# Substitutions in a minibinder against an Ignisphaera aggregans protein

The target is a 4Fe-4S dicluster domain-containing protein from Ignisphaera aggregans.

Target sequence: MVKKIFIDIAKCIGCHACEIACEETHGKSYISVYEVTDFLTIPLKCMHCEKAPCIRVCPTRAMRRADGIVVVDDARCIGCTSCISVCPFGAPELNMKGIIEKCDQCRMRTMKGLLPACVAVCPTGALVFMEEEEFTKLRRLNVVKELSEKLVAYQ

Starting binder, 65 residues: QIRRLKRMIKLLEGVLAEAERMYDEYPDDEPKNDYYRLTIIAATRTIKRLKIKLAKAELEEALHN

Structure prediction before any mutation:
């Protein structure tokens, strides 16, 4: 099955390394880390949604799915910004040429068998590159570990 | 916050060391070396920024005491 970048927010420590790695790879960062509190930091990026509202709203079909990721066809994009309005993660941006850009899941790196830049630099595993089913299993194990630590602390 | 910054730096130093080892293991594979080189750059820049934040936080703590 197709691998995607998933975010385990509980593991994010707010170091911002993923932003720097994305900037070094693409010239601009398409992931943003928001420090809501000292204990809650949220990385946001395009999640390459299965039921992508950005694809549904795109009047020229510039926004489309290819190989399990959501891509922008620059030649078809008219810069209408409808995709920005509907994205639940605020991921698409209008560039200086009036064309939408966003995270491409580091396609050039993954085609060579390497990790996406943001995943590679993440020190805690908050960003992971895996199949959806594997991420579900990983999240469940992390929840069990957290609950077990709380129960031991009460002793 | 000083403890948190120290933890971030230590974890990123591990990422950097792994990327440097992988970079050294592929001397004739320029595309892979270039990809690990990008990871090295990003980790190094992040560690530098965190060390500046840590030094400022340690100074503030020392002045407060």
């Amino acid at each position: 099955m197709v691998k995607k970048i998933f975010i385990d927010i509980a593991k994010c420590i707010g170091c911002h390394a993923c932003e720097i790695a994305c900037e070094e790879t693409h010239g601009k960062s398409y992931i943003s880390v928001y420090e809501v509190t000292d204990f809650l930091t949220i990385p946001l990026k395009c999640m390459h949604c299965e039921k992508a509202p950005c694809i549904r709203v795109c009047p020229t079909r510039a926004m489309r799915r290819a190989d399990g990721i959501v891509v922008v066809d620059d030649a078809r994009c008219i810069g209408c910004t409808s995709c920005i309005s509907v994205c639940p993660f605020g991921a698409p941006e209008l560039n200086m040429k009036g064309i939408i850009e966003k995270c491409d899941q580091c396609r050039m790196r993954t085609m060579k068998g390497l990790l996406p830049a943001c995943v590679a630099v993440c020190p805690t595993g908050a960003l992971v590159f895996m199949e959806e089913e594997e991420f579900t299993k990983l999240r469940r194990l992390n929840v069990v570990k957290e609950l077990s630590e709380k129960l031991v602390a009460y002793q | 916050q000083i403890r948190r910054l120290k933890r971030m730096i230590k974890l990123l130093e591990g990422v950097l060391a792994e990327a440097e080892r992988m970079y050294d293991e592929y001397p004739d594979d320029e595309p892979k070396n270039d990809y690990y080189r990008l990871t090295i750059i990003a980790a190094t820049r992040t560690i530098k920024r965190l060390k500046i934040k840590l030094a400022k936080a340690e100074l503030e703590e020392a002045l407060h005491n």

All structures and binding effects here come from computation, so however plausible they seem, they remain unmeasured predictions.

## The first helix and target Pro123

Trial 1 makes Val15Leu in the binder's first helix, and predicted affinity is about the same as for the starting design, which remains the baseline. Valine rests against target Val121 and Pro123, while leucine reaches only Pro123. The longer side chain seems to find no extra surface to cover.

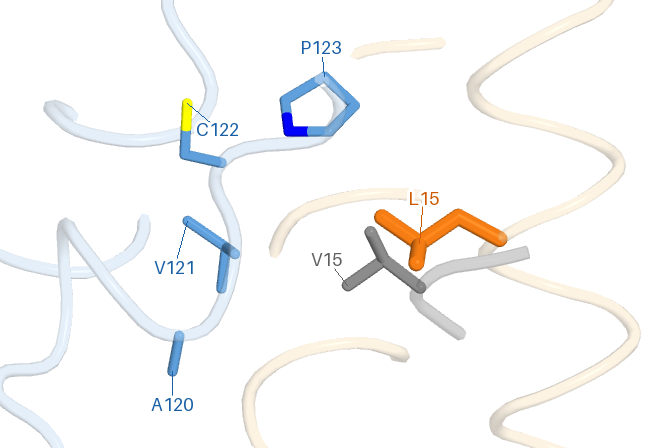
Val15Leu near target Val121 and Pro123, with the old side chain gray, the new one orange and target residues blue. Here and below, any dashes link polar atoms that lie close in one sampled model; some don't hold up in repeat predictions, and the text doesn't count them.

Trial 2, Leu12Val on the same helix, leaves predicted affinity essentially unchanged. Leucine touches target Cys15, Ala17 and Pro123, and the shorter valine keeps only Pro123. The lost contacts apparently contribute little in this design. The baseline keeps Leu12.

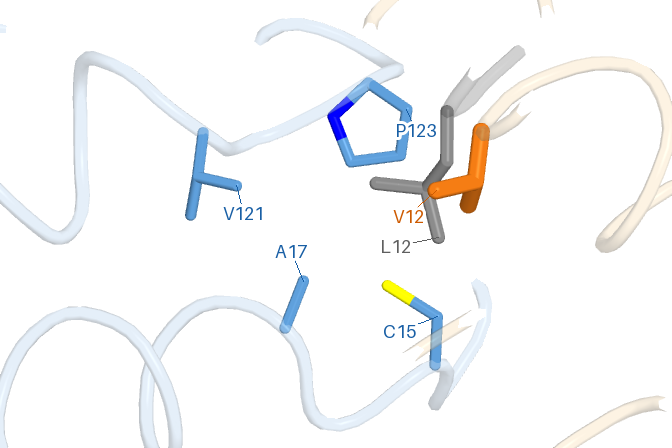
Leu12Val with target Cys15, Ala17, Val121 and Pro123.

## The second helix and target residues 15 to 20

Trial 3 introduces Arg49Tyr in the second helix, with no real change in predicted affinity. Arginine lies against target Ile20, whereas tyrosine meets target His16. One contact replaces another, and the substitution is not kept.

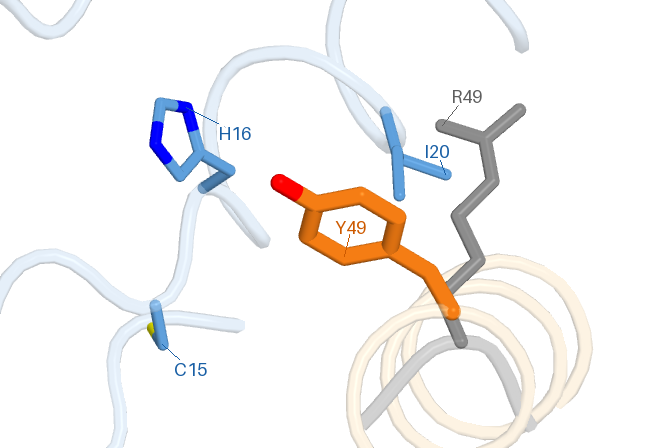
Arg49Tyr with target Cys15, His16 and Ile20.

In trial 4, Thr46Tyr, predicted affinity is lower. The binder's threonine, also in the second helix, sits against target Ala17 and Ile20. The tyrosine variant cannot be placed reliably on the target, so its contacts are unknown. A large ring may not fit where the small threonine does.

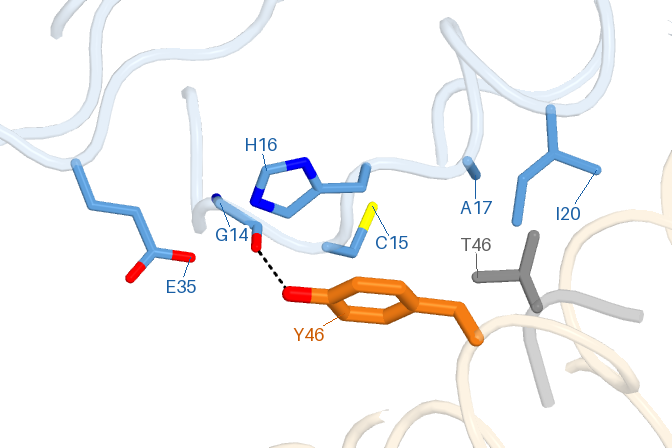
Thr46Tyr with target Cys15, His16, Ala17 and Ile20.

## Along both helices

Trial 5 makes Glu30Tyr at the start of the second helix, and predicted affinity is higher. Glutamate has no lasting contact with the target, while tyrosine just grazes target Lys112 and Leu114. Elsewhere, binder Arg37 takes over from Arg45 in a salt bridge with target Glu24, and binder Val15 loosens against target Pro123. The ring may offer a little more nonpolar surface, though such light contact does not fully explain the gain. This variant becomes the baseline.

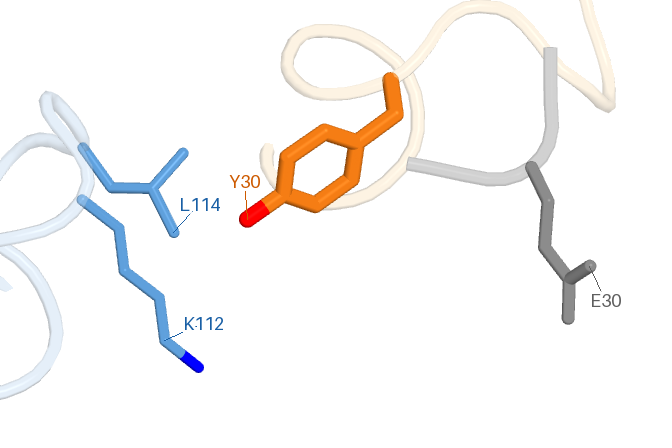
Glu30Tyr near target Lys112 and Leu114, with the old binder laid onto the new pose.

Trial 6 combines Tyr35Ile, Ala42Tyr and Thr46Trp, all in the second helix, and predicted affinity is much lower. In the baseline, Tyr35 contacts target Ala120, Ala42 contacts target Ile20 and Val121, and Thr46 contacts target Cys15. The variant has no dependable binding geometry. Crowding from large rings at two small positions is a likely cause, consistent with trial 4, but the three effects cannot be separated.

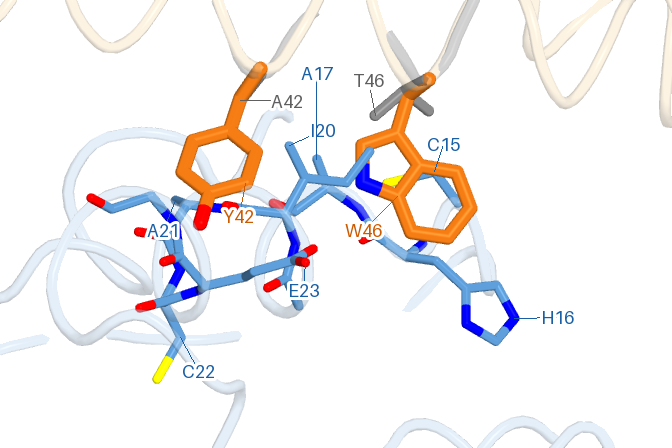
Ala42Tyr and Thr46Trp near target Cys15, Ala17 and Ile20, with the variant laid onto the earlier pose.

With Val15Arg in trial 7, predicted affinity holds about level. Valine now only brushes target Pro123, and arginine lies more fully against it, presumably through the nonpolar stretch of its side chain. The position seems to tolerate both length and charge. The baseline retains valine.

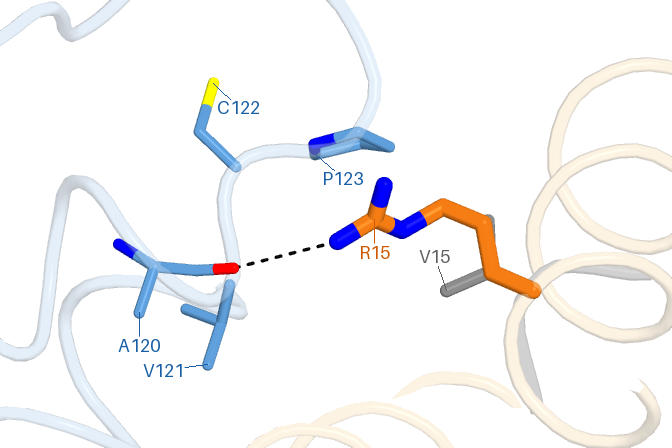
Val15Arg with target Ala120, Val121, Cys122 and Pro123.

Trial 8 brings together Gln1Met, Tyr35Arg and Ala42Gln, and predicted affinity is far lower. At the binder's N-terminus, either residue only skims target Asp38. Arg35 keeps the contact with target Ala120 and adds Leu115. Gln42 keeps target Val121, trades Ile20 for Ala21, and hydrogen-bonds to Glu24.

Other contacts appear too, including a hydrogen bond from binder Thr39 to the backbone of target Ala120. However, binder Arg37 and Ile41 lose target Glu24, and binder Arg45 loses target Ile20. The larger residue at 42 may disturb how the helix sits, although no substitution is isolated. New contacts alone do not ensure a better prediction.

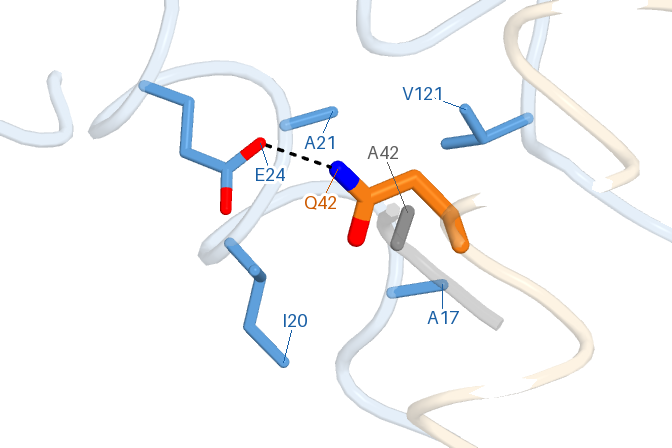
Ala42Gln with target Ala17, Ile20, Ala21, Glu24 and Val121.

Trial 9 tests Leu11Gln, Tyr30Trp and Arg49Ile, and predicted affinity comes out much lower. In the first helix, Leu11's nonpolar contact with target Pro123 gives way to a faint touch on Pro123 and Thr124. Trp30 sits more firmly than tyrosine against target Lys112 and Leu114, while Ile49 loses target Ile20. Binder Arg4 also loses its salt bridge to target Glu35 and its hydrogen bonds to the backbone of target Ile13 and Asp38. A polar residue at 11 could loosen the first helix, but the trial does not single it out.

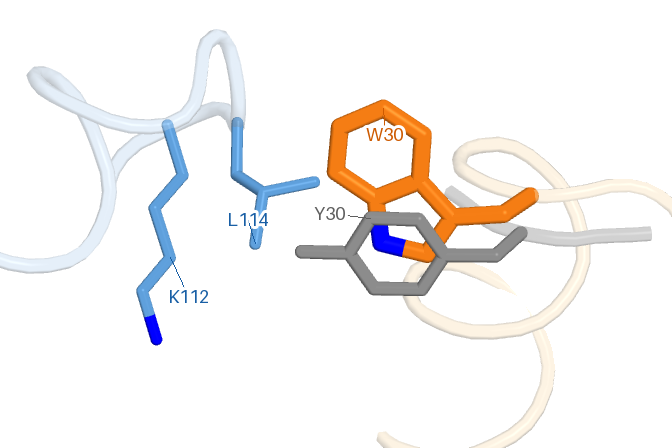
Tyr30Trp with target Lys112 and Leu114.

## The middle of the second helix

In trial 10, Asp34Trp, Leu38Val and Ala42Val together give a far lower predicted affinity. Baseline Asp34 forms a salt bridge with target Arg109. Leu38 nestles among target Ala21, Glu24, Ala117 and Val121, and Ala42 meets target Ile20 and Val121. The variant's placement is uncertain. Removing the charge, shortening the leucine and enlarging the alanine could each contribute.

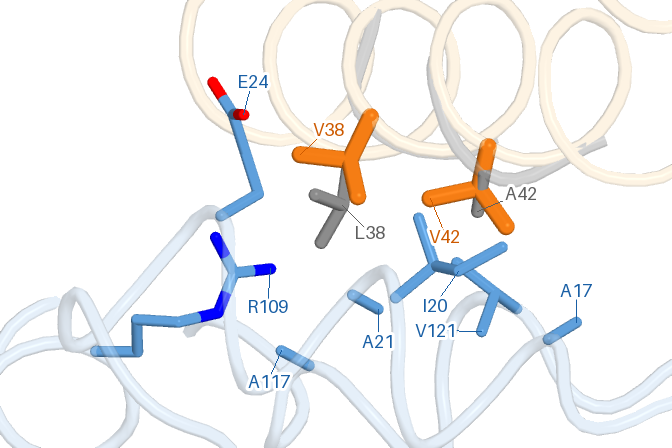
Leu38Val and Ala42Val near target Ile20, Ala21, Ala117 and Val121, with the variant laid onto the earlier pose.

Trial 11 makes Leu38Lys alone, and predicted affinity is much lower. No reliable bound arrangement emerges. Leucine's mostly nonpolar surroundings suggest why: burying a charge is costly, and nearby target Glu24 does not appear to compensate.

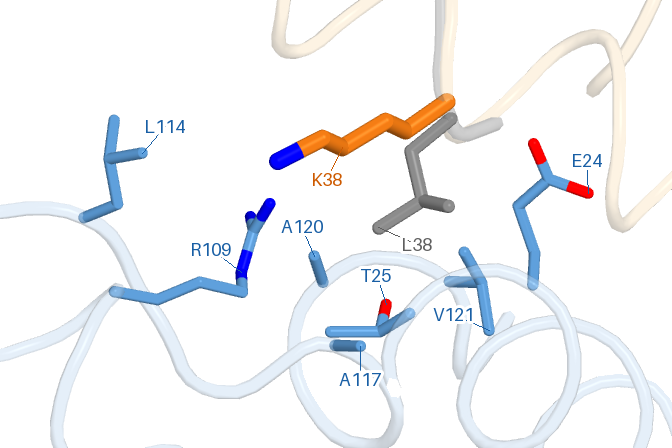
Leu38Lys near target Glu24, Ala117 and Val121, with the variant laid onto the earlier pose.

Trial 12 combines Met8Ser, Tyr35Leu and Leu38Glu, for a far lower predicted affinity. Met8, in the first helix, covers target Ile13 and Cys15 in the baseline, and serine is probably too short to do so. Tyr35's contact with target Ala120 is also at stake, but the variant cannot be positioned with any certainty. The result fits the idea that position 38 dislikes charge of either sign, though the other substitutions may share the cost.

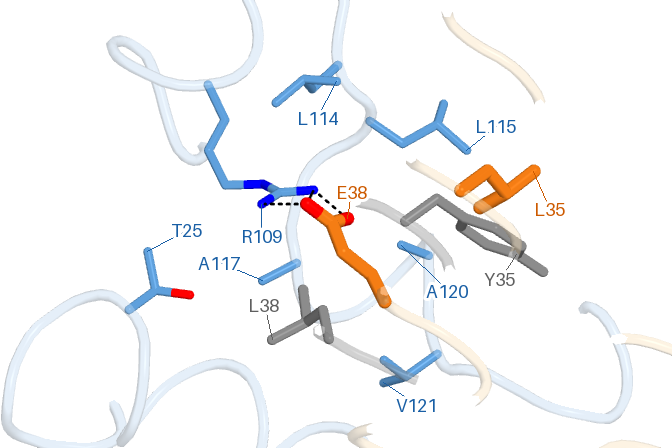
Leu38Glu and Tyr35Leu with target Arg109, Ala117, Ala120 and Val121.

## The target's loop at residues 112 to 114

Trial 13 is Pro31Lys, near the start of the second helix, and predicted affinity is higher. Proline touches target Leu114, and lysine extends that contact to Gly113. Binder Thr46 regains target Ala17, and the salt bridge with target Glu24 passes from binder Arg37 back to Arg45. The long, flexible side chain may follow the loop better, or removing proline may let the helix settle. Lys31 joins Tyr30 in the baseline.

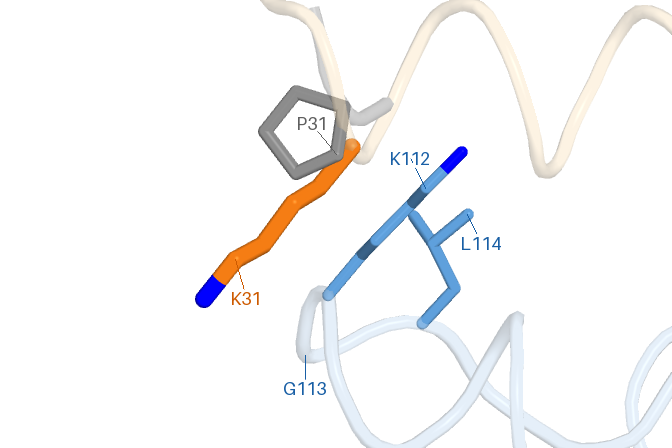
Pro31Lys with target Lys112, Gly113 and Leu114.

Predicted affinity is lower in trial 14, with Tyr30Asp. In the current baseline, tyrosine hydrogen-bonds to the backbone of target Lys112 and leans on target Leu114. Aspartate makes no persistent contact, just like the original glutamate. This loop seems better served by a polar ring than by an acid, despite its lysine.

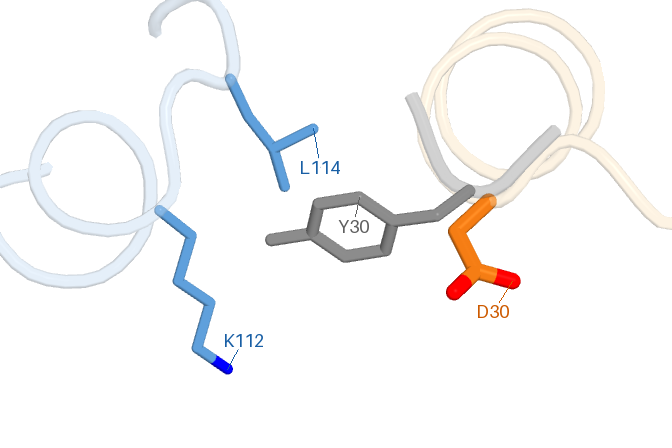
Tyr30Asp with target Lys112 and Leu114.

## Polar contacts across the interface

Trial 15 makes Arg4Phe early in the first helix, and predicted affinity is lower. Arginine hydrogen-bonds to the backbone of target Ile13 and Asp38 and pairs with target Glu35. Phenylalanine can form none of these bonds and only rests against Ile13, which probably explains the loss. Binder Thr46 also slips off target Ala17.

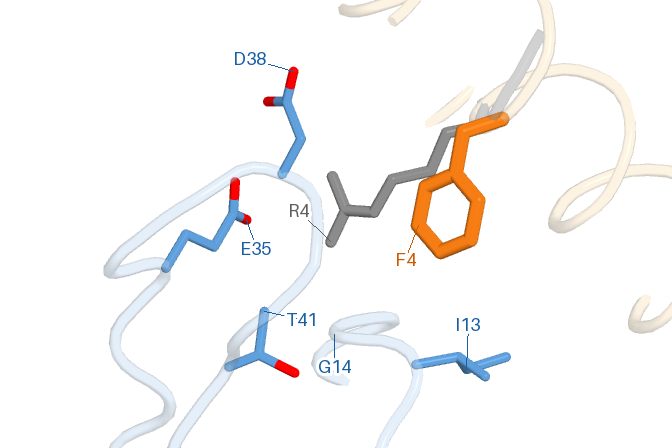
Arg4Phe with target Ile13, Glu35 and Asp38.

Trial 16, Arg49Ala, barely moves predicted affinity. Alanine gives up the contact with target Ile20, and binder Leu38 loses target Ala21. Together with trial 3, this suggests that the side chain at 49 contributes little. Arg49 stays in the baseline.

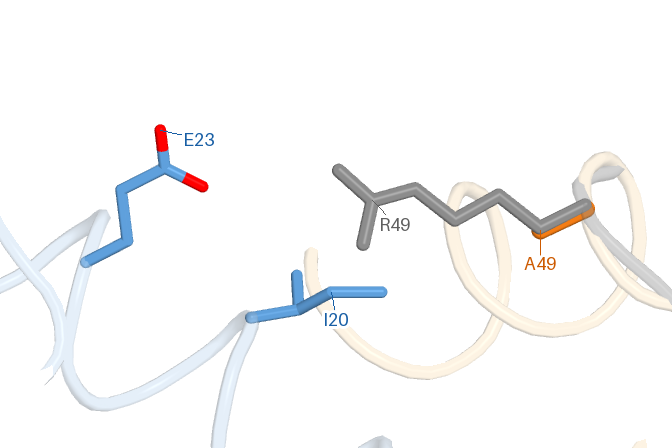
Arg49Ala with target Ile20 and Glu23.

In trial 17, Asp34Tyr, predicted affinity is far lower. Aspartate pairs with target Arg109 and touches target Leu114, whereas tyrosine hydrogen-bonds to target Glu24 and the binder shifts. The first helix picks up contacts with target Ile13, Asp38 and Phe39, but binder Arg4 loses its hydrogen bonds and salt bridge. Asp34 appears to help fix the position of the whole binder, and the replacement contacts do not make up for it.

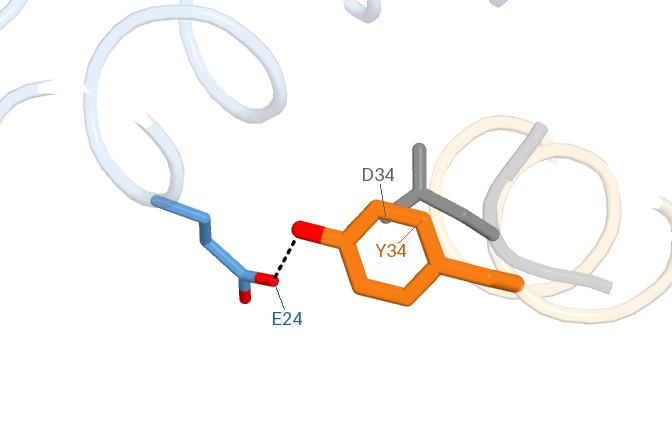
Asp34Tyr near target Glu24, with the old binder laid onto the new pose.

## Target Cys15, Ala17 and Pro123

Trial 18 combines Leu12Phe, Val15Arg and Thr46Val, and predicted affinity is higher. Leu12 touches only target Pro123 in this baseline, while phenylalanine also spans target Cys15 and Ala17. Arg15 again lies more closely against Pro123 than valine does. Val46 keeps threonine's contacts with Cys15 and Ala17, with a methyl in place of the hydroxyl.

Binder Arg37 regains its salt bridge to target Glu24, while binder Arg4 loses target Glu35 and binder Leu38 loses target Ala21 and Val121. Val15Arg alone was neutral in an earlier baseline, so better nonpolar coverage from 12 and 46 is a reasonable explanation, though neither is isolated. All three substitutions are kept.

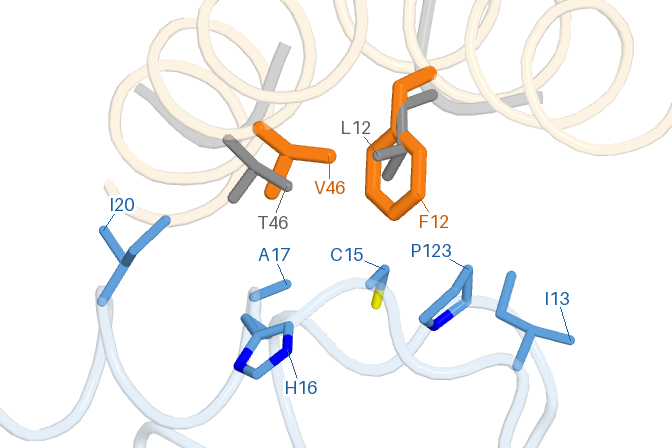
Thr46Val and Leu12Phe with target Cys15, Ala17, Ile20 and Pro123.

## What the target wants from a binder

The best design carries Leu12Phe, Val15Arg, Glu30Tyr, Pro31Lys and Thr46Val. Its predicted affinity is much higher than that of the starting design, and its interface is modelled with confidence.

Final binder: QIRRLKRMIKLFEGRLAEAERMYDEYPDDYKKNDYYRLTIIAATRVIKRLKIKLAKAELEEALHN

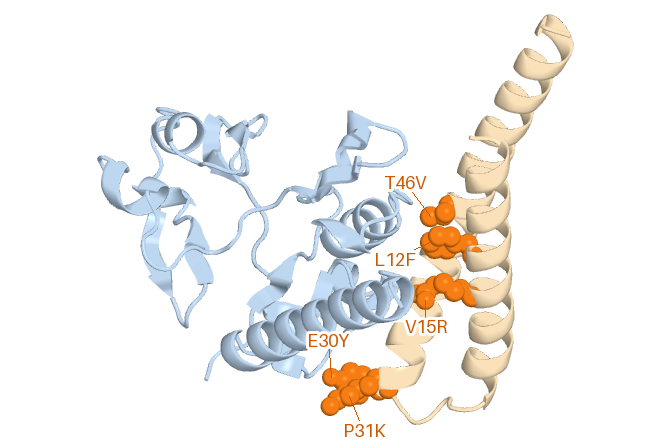
The whole final complex, with the target pale blue, the binder pale orange and side chains that differ from the start as orange spheres.

The predictions favor a nonpolar center on the binder. Leu38, near target Ala117, has the clearest support. Small residues suit 42 and 46, which face target Cys15, Ala17 and Val121. Met8, Leu11 and Phe12 cover target Ile13, Cys15, Ala17 and Pro123, and Tyr35 meets target Ala120, although the evidence for these particular residues comes from combined substitutions.

Around that center, the predictions favor well-matched polar groups: binder Arg4 for the backbone of target Ile13 and Asp38, and binder Asp34 for target Arg109. Tyrosine at 30 and lysine at 31 suit the target's loop from Lys112 to Leu114. Binder Arg37 and Arg45 pair with target Glu24 and Glu23, respectively, but are never varied. Positions 15 and 49 appear tolerant.

The changes to avoid, going by these predictions, are a charge at 38, a large ring at 46 and probably bulk at 42, an acid at 30, and an aromatic residue in place of Arg4 or Asp34.